Editing a minibinder against bacterial RNA polymerase subunit sigma-24

Target, sigma-24: MVDRADDIERAADADELLVIRCQLGERAAFDALTARWGGPVARYARRVTGDADRGAELAQDIWLRAIRGIGRLRDGRRLRPWLFGIAHRAFIDMLRQRYAAPPFVELAEEEIAEISAEDESGLRDDLDALDHHLATLPPIEREALSLFYLDALSIAQLAEVLAIPPGTVKSRLFRARQMLRHQFEQGDPP

Starting binder: MIERLIERLIELLNSDDISDEVDDEIARLILLIFILSGDDDEDDDEKYQRIRDAILRQRRRRARRR

Co-folded model of the target and the binder:
Amino acid sequence: MVDRADDIERAADADELLVIRCQLGERAAFDALTARWGGPVARYARRVTGDADRGAELAQDIWLRAIRGIGRLRDGRRLRPWLFGIAHRAFIDMLRQRYAAPPFVELAEEEIAEISAEDESGLRDDLDALDHHLATLPPIEREALSLFYLDALSIAQLAEVLAIPPGTVKSRLFRARQMLRHQFEQGDPP
Amino acid sequence: MIERLIERLIELLNSDDISDEVDDEIARLILLIFILSGDDDEDDDEKYQRIRDAILRQRRRRARRR
Repeated sequence: MVDRADDIERAADADELLVIRCQLGERAAFDALTARWGGPVARYARRVTGDADRGAELAQDIWLRAIRGIGRLRDGRRLRPWLFGIAHRAFIDMLRQRYAAPPFVELAEEEIAEISAEDESGLRDDLDALDHHLATLPPIEREALSLFYLDALSIAQLAEVLAIPPGTVKSRLFRARQMLRHQFEQGDPP
Repeated sequence: MIERLIERLIELLNSDDISDEVDDEIARLILLIFILSGDDDEDDDEKYQRIRDAILRQRRRRARRR
């Protein structure tokens, strides 16, 4: 439909203009960029690290890299996949620094918190369980689910971000869903 | 549990709240519904992608009319 194409084009044009303003050095453009993408980046970082402090460190590193790299972004209409490509590389670098310890799994379990209201407690418990089980997945599977399902990357975009074939993306997502499903099945008492 | 998740999803889809927080809850609900439904097919990712994209487009259209 024409109005669908117009919406996608308008959003991409807005991203392109924002990127151009950043590339020209306009300070207000960087504020707009971080205001628009601060929430998504912070949620990604918290989700893949499983820890508030490590998430904040990762988000800061992502933004430092993004500010340094935005001058080289050739197609501002691809801001979303470009930004999460930076996020992926920052996350991988962080994992390499800490590869011997699995503290994120243990911290995520310690950070599973308080749920109190009965009816909303039931729905809240379900979403908290999702967050908990995501935090217990191996880091690469956790990231793939987050980028695809929660950060709205397409299969093609995720393949570019992760630097792997689209078929490998699909098999990785399938494996990650199987791991999550298994965790929910184990936690299902009569 | 799936029924409760679907009811919440429908409630959010009918909401005029276009905040980033609501978009995140919708995404988490859809993922959880997919996990609990037990479909193991690789084409489920493409089905999910179509549903997510349609929902995001619908929410943007509502926001523009406001």

All structures and binding outcomes below were computed, and none was measured.

1. With Leu32Arg, Gly38Ser and Arg52Trp, the binder was predicted to bind more loosely than the start, which remained the working design. Arg32 formed a salt bridge with target Asp126, but the binder's Arg4 lost its own, suggesting competition for one carboxylate. Ser38 preserved a backbone hydrogen bond to target Arg181, while Trp52 bonded to the backbone of target Tyr149 instead of Phe148.

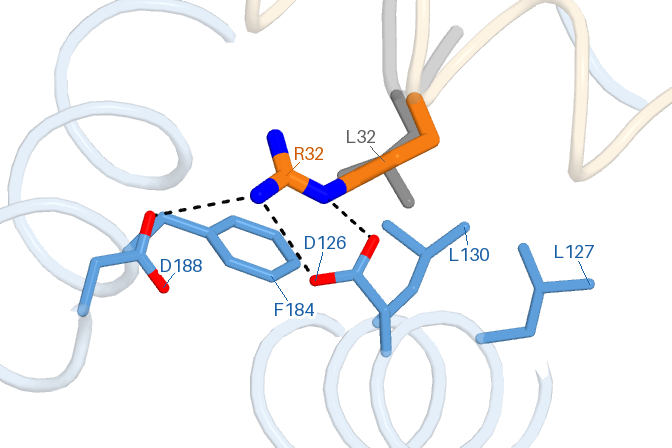
Leu32Arg near target Asp126 and Phe184, with the old side chain gray, the new one orange and target residues blue. Only one of the repeated predictions is pictured each time, with dashes for its possible hydrogen bonds; some don't hold up in repeat predictions, and the text doesn't count them.

2. The predicted affinity conferred by Arg8Gln and Arg57Glu roughly equalled that of the working design, so neither was kept. Gln8, in helix 1, lay against target Leu123 just as arginine had. Position 57 traded one like-charge neighbor on the target, Arg4, for another, Asp7, which may explain the lack of gain.

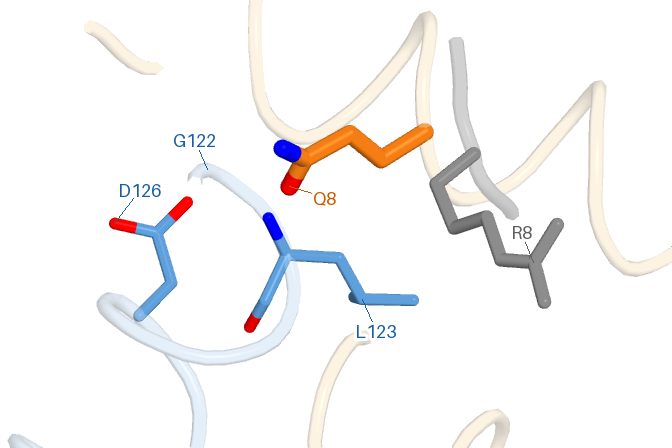
Arg8Gln beside target Gly122, Leu123 and Asp126.

3. In the presence of Ala27Gly, Asp39Glu, Asp40Asn and Tyr48Val, modelled binding appeared essentially unaffected, and the working design stood. Gly27 only grazed target Leu150, and Glu39 stayed peripheral. Asn40 gave up the salt bridge to target Arg181, and Val48 lost a hydrogen bond to target Tyr149. Either these contacts mattered little or new packing by the binder's Leu31 and Leu32 compensated.

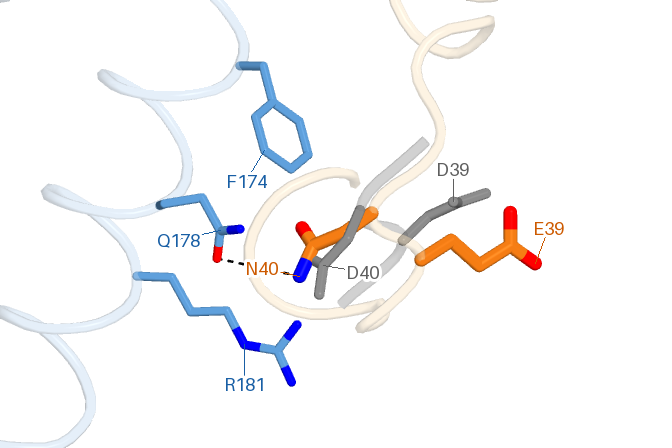
Asp40Asn and Asp39Glu near target Phe174, Gln178 and Arg181.

4. Given Asp20Leu, Glu42Asn, Arg52Asp and Arg61Lys, the binder was expected to hold the target more loosely, and the set was dropped. Arg52, in helix 3, had hydrogen-bonded to the backbone of target Phe148. Aspartate cannot donate that bond, and it paired with target Arg4 in a shifted pose. Lys61 lost the salt bridges to target Asp3 and Asp7, while positions 20 and 42 had little contact either way.

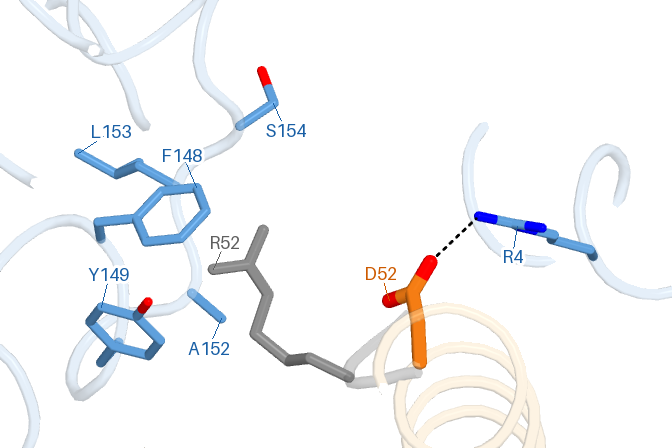
Arg52Asp with target Arg4, Phe148 and Ala152.

5. The computed affinity conferred by Ala27Arg, Phe34His and Ile35Val far exceeded that of the working design, and all three helix 2 edits were carried forward. Phe34 had merely brushed target Tyr149, whereas His34 hydrogen-bonded to it and nestled against both it and target Arg177. A ring with polar nitrogens plausibly suited those neighbors better. The smaller Val35 kept target Arg177, Leu180 and Arg181 but let go of Phe184. Arg27 still touched target Leu150, despite a like charge nearby in target Arg43. No edit could be credited alone.

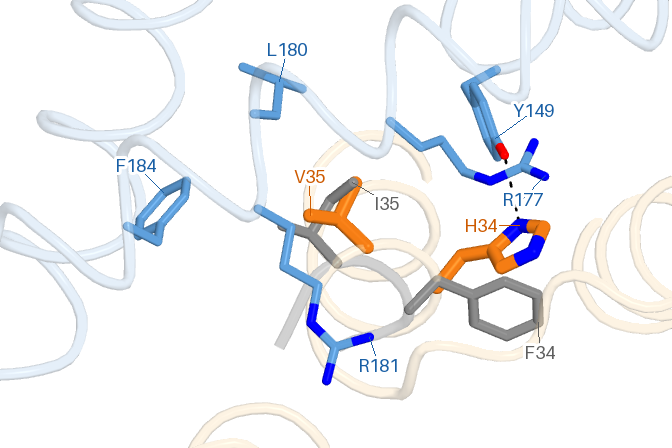
Ile35Val and Phe34His among target Tyr149, Arg177, Leu180 and Arg181.

6. In the presence of Arg4Leu, Leu36Trp and Glu46Arg, predicted binding appeared diminished, so they were discarded. Trp36 spread from target Phe184 onto Arg181 and Glu185. However, Leu4 could not keep the salt bridge to target Asp126, and the charge reversal at 46 removed the one to target Lys170. Those losses probably outweighed the extra packing.

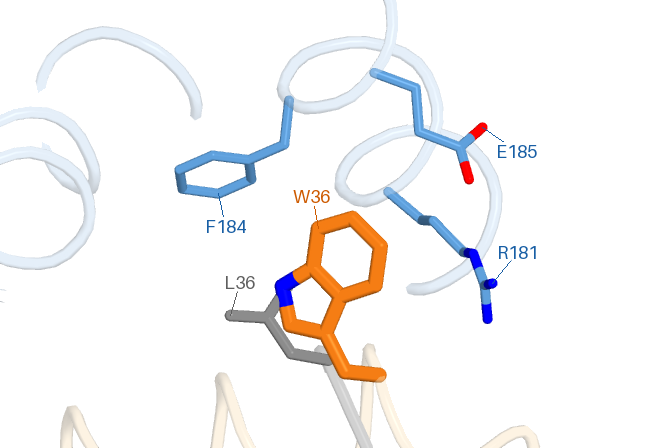
Leu36Trp beside target Arg181, Phe184 and Glu185.

7. With Arg28Asn, Arg52Leu and Arg61Lys, the binder was predicted to bind far more loosely, and the working design stayed. Arg28, in helix 2, had paired with target Asp131 and both lain along and hydrogen-bonded to target Leu127. The shorter Asn28 reached target Arg47 and Leu130 instead. Leu52 could offer no side-chain hydrogen bonds to the backbone of target Phe148 and Tyr149, and Lys61 lost target Asp7.

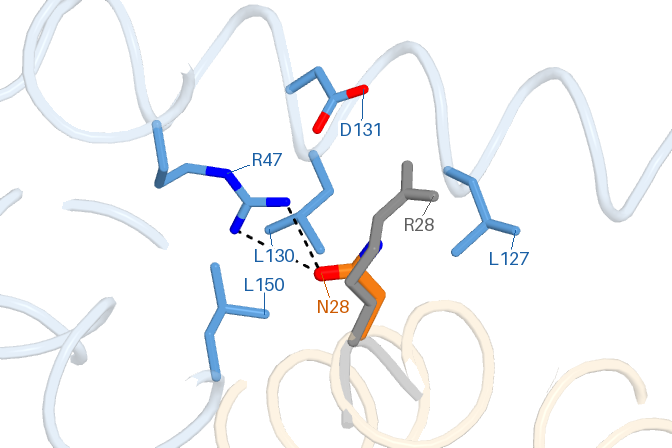
Arg28Asn near target Arg47, Leu127, Leu130 and Asp131.

8. The modelled affinity conferred by Arg28Lys, Leu31Glu and Arg52Met trailed that of the working design badly, and none was kept. Lys28 retained the bridge to target Asp131 but not the hold on Leu127. Glu31 paired with target Arg47 while abandoning Leu130, putting a charge into a greasy patch, which was likely costly. Met52 rested on target Phe148 and Tyr149 without arginine's hydrogen bonds.

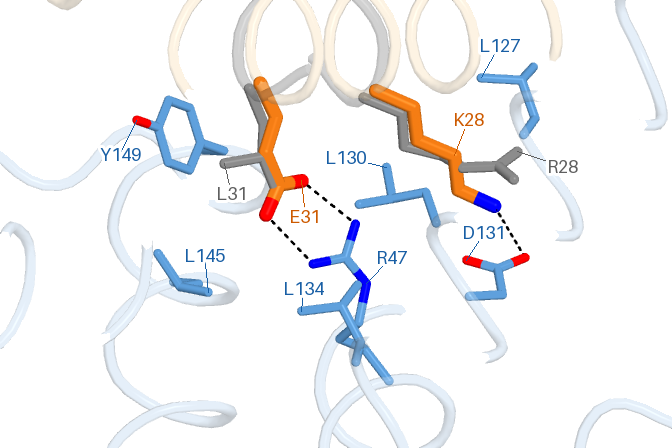
Leu31Glu and Arg28Lys near target Arg47, Leu130, Asp131 and Tyr149.

9. In the presence of Leu32Phe, Val35Trp, Leu36Ile and Asp45Phe, computed binding appeared greatly diminished, and the set was dropped. Phe32 and Trp35 both reached target Leu130, while Ile36 left target Phe184. Phe45 exchanged salt bridges to target Lys170 and Arg177 for broad packing that included Tyr149, Leu173 and Phe174. Three new aromatic side chains may have crowded the interface, though the contacts alone did not show that.

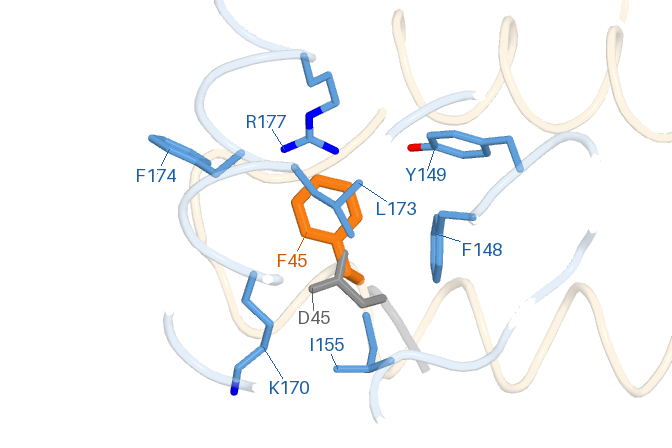
Asp45Phe among target Phe148, Tyr149, Lys170, Phe174 and Arg177.

10. Carrying Asp45Ala and Gln49Glu, the binder was predicted to bind more tightly, and it became the working design. Ala45 surrendered both salt bridges and simply sat against target Phe148, perhaps sparing the cost of stripping water from a carboxylate beside that ring. Glu49 kept its contacts with target Phe148 and Ser154 and accepted a hydrogen bond from the Ile155 backbone. The binder's His34 also gained a hydrogen bond to target Arg177. The two edits' contributions could not be separated.

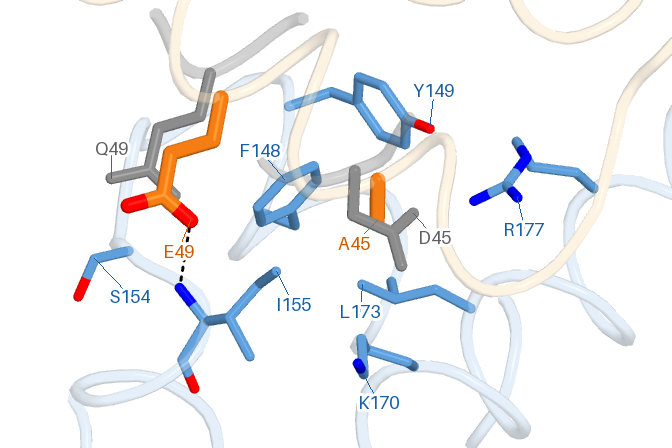
Asp45Ala and Gln49Glu near target Phe148, Ser154 and Ile155.

11. The expected affinity conferred by Arg4Leu, Glu25His and Arg57Tyr fell far short of the working design's, so they were set aside. Leu4 lost target Gly122, Leu123 and the Asp126 salt bridge. His25 scarcely reached target Leu127, and Tyr57 found no lasting partner. The binder's Arg8 and Arg28 lost packing too, suggesting a looser grip along this stretch of the target.

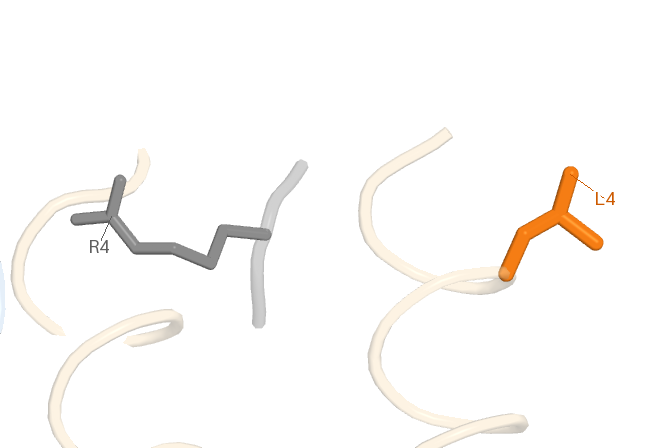
Arg4Leu, with the old binder laid onto the new pose and no target residue close enough to draw.

12. In the presence of Leu31Glu, Glu46Gln, Arg57Phe and Arg61Phe, predicted binding appeared much diminished, and the working design stood. Glu31 again turned to target Arg47, leaving Leu130 and Leu180, which reinforced the inference that this site preferred a hydrophobic residue. Gln46 reduced the salt bridge with target Lys170 to a hydrogen bond. Phe57 settled on target Val2 and Asp7, while Phe61 lost target Asp3.

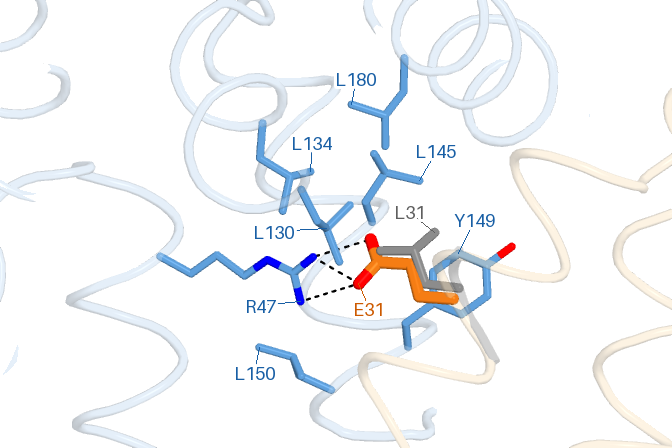
Leu31Glu near target Arg47, Leu130, Tyr149 and Leu180.

13. With Arg4Ile, Leu5Val, Leu32Phe and Ala45Gly, the binder was modelled as binding more loosely, and none was retained. Ile4 and Val5 both lost target Asp126. Phe32 added target Leu127 and Leu130, but the binder's Glu25 and Arg28 came away from Leu127, possibly displaced by the ring. Gly45 lacked the methyl group that had met target Phe148, and glycine also tends to destabilize helices.

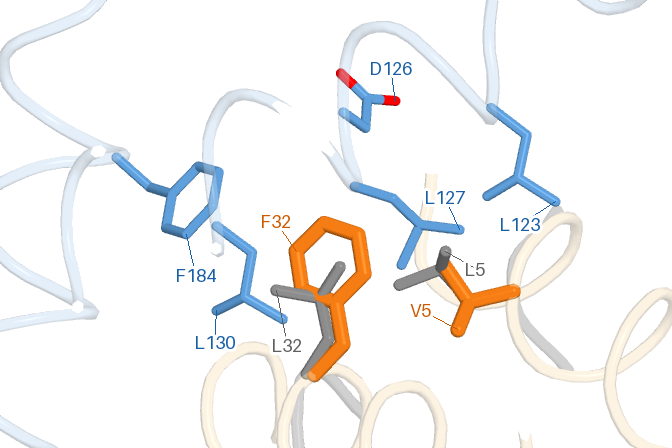
Leu32Phe and Leu5Val near target Leu123, Asp126, Leu127 and Leu130.

14. The predicted affinity conferred by Arg4Trp, Leu32Ile, Asp40Tyr and Arg57Gln trailed that of the working design, so they were dropped. Ile32 added target Leu127 and Leu130, and Gln57 hydrogen-bonded to target Arg4. However, Trp4 lost the bridge to target Asp126, and Tyr40, in the loop, exchanged its bridge to target Arg177 for contacts with Gln178 and Arg181. Once more, added packing apparently failed to cover the lost charge pairs.

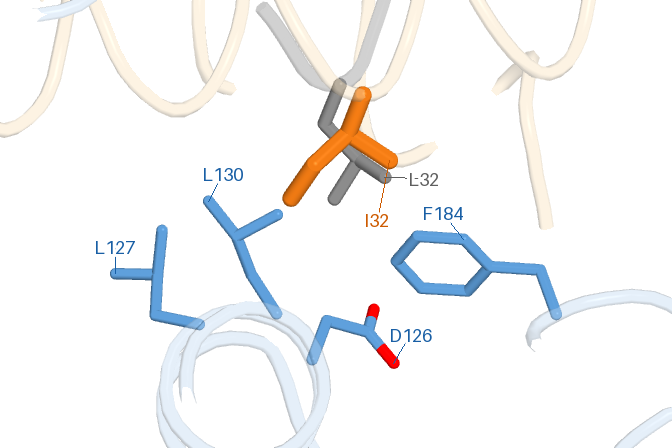
Leu32Ile among target Asp126, Leu127, Leu130 and Phe184.

15. In the presence of Arg28Gln, Glu42Pro and Arg61Glu, computed binding appeared about unchanged, and the working design stayed. Gln28 kept target Leu130 but lost Leu127 and Asp131. Pro42 lay against target Lys170 and Phe174, and Glu61 lost target Asp3. The contacts did not explain why these losses cost so little, but Arg28 was evidently not indispensable in every setting.

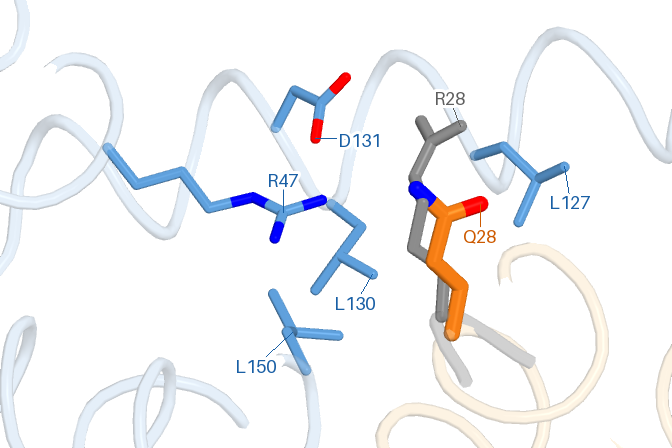
Arg28Gln near target Leu127, Leu130 and Asp131.

16. With Arg8Gln, Asp20Glu, Asp24Arg and Leu32Met, the binder was predicted to bind more tightly, and all four were carried forward. Met32 kept target Asp126 and Phe184 and added Leu127 and Leu130. Phenylalanine and isoleucine had reached the same residues, so any advantage may have come from methionine's flexible, unbranched chain. Gln8 gained a hydrogen bond to the backbone of target Ser121, and Glu20 had no lasting contact. Arg24 gave up a salt bridge to target Arg47 and leaned on target Arg43 despite their like charges, so its value was unclear.

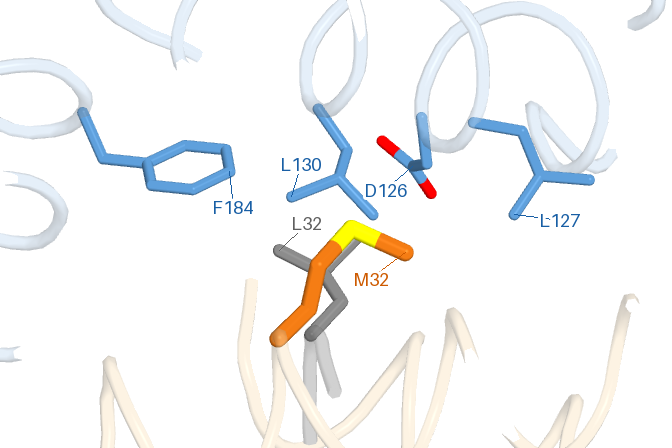
Leu32Met among target Asp126, Leu127, Leu130 and Phe184.

17. The modelled affinity conferred by Arg28Gln, Asp44Ser and Glu46Asp lagged far behind that of the working design, and they were discarded. Gln28 held target Asp131 by a hydrogen bond in place of a salt bridge, and Ser44 only grazed target Arg177. The shorter Asp46 lost target Ile155 and the bridge to Lys170. The pose shifted, and the binder's Arg4 and Leu5 left target Asp126. Since Arg28Gln had been tolerated in step 15, its companions or the changed background probably contributed.

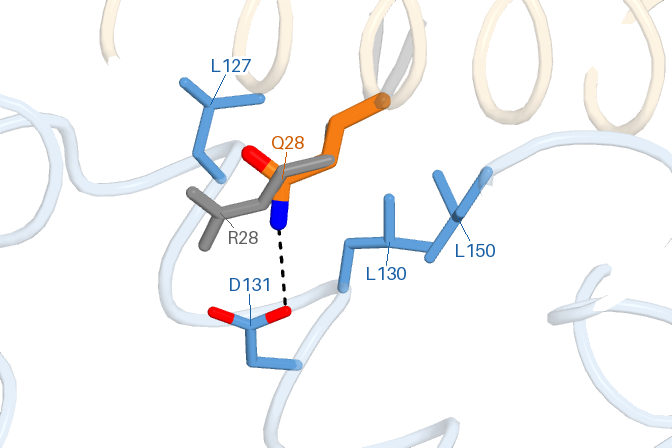
Arg28Gln beside target Leu127, Leu130, Asp131 and Leu150.

The best design came from step 16 and combined the edits of steps 5, 10 and 16. It was predicted to bind far better than the start, with a confidently modelled interface.

Final binder: MIERLIEQLIELLNSDDISEEVDREIRRLILMIHVLSGDDDEDDAEKYERIRDAILRQRRRRARRR

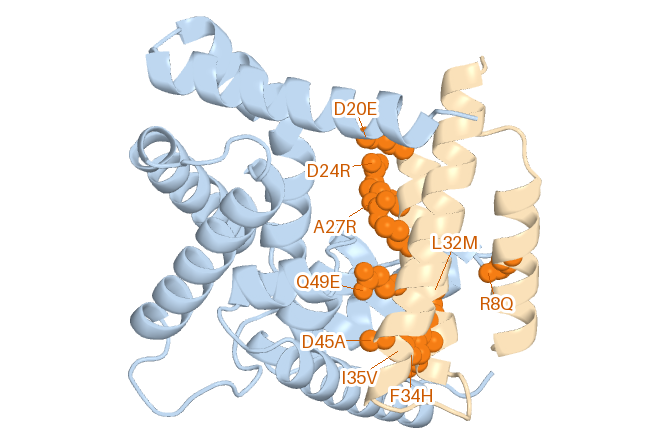
The final complex, with the target pale blue, the binder pale orange and side chains that differ from the start as orange spheres.

Because edits always came in groups, the preferences at each position were inferences. In helix 2, the predictions favored moderately sized hydrophobic side chains: Leu31, Met32 and Val35 over target Leu127, Leu130, Leu180 and Phe184, with His34 bonding to target Tyr149 and Arg177. In helix 3, they favored a small Ala45 against target Phe148 and Glu49 at the target Ile155 backbone.

Around that core, they favored long charged side chains on the binder: Arg4 for target Asp126, Glu46 for target Lys170, Arg52 for the target backbone around Phe148 and, less consistently, Arg28 for target Asp131. They disfavored a charge at binder position 31 or 32, bulky aromatics at 32, 35 and 45, and trading Arg4 or Arg52 for hydrophobic packing.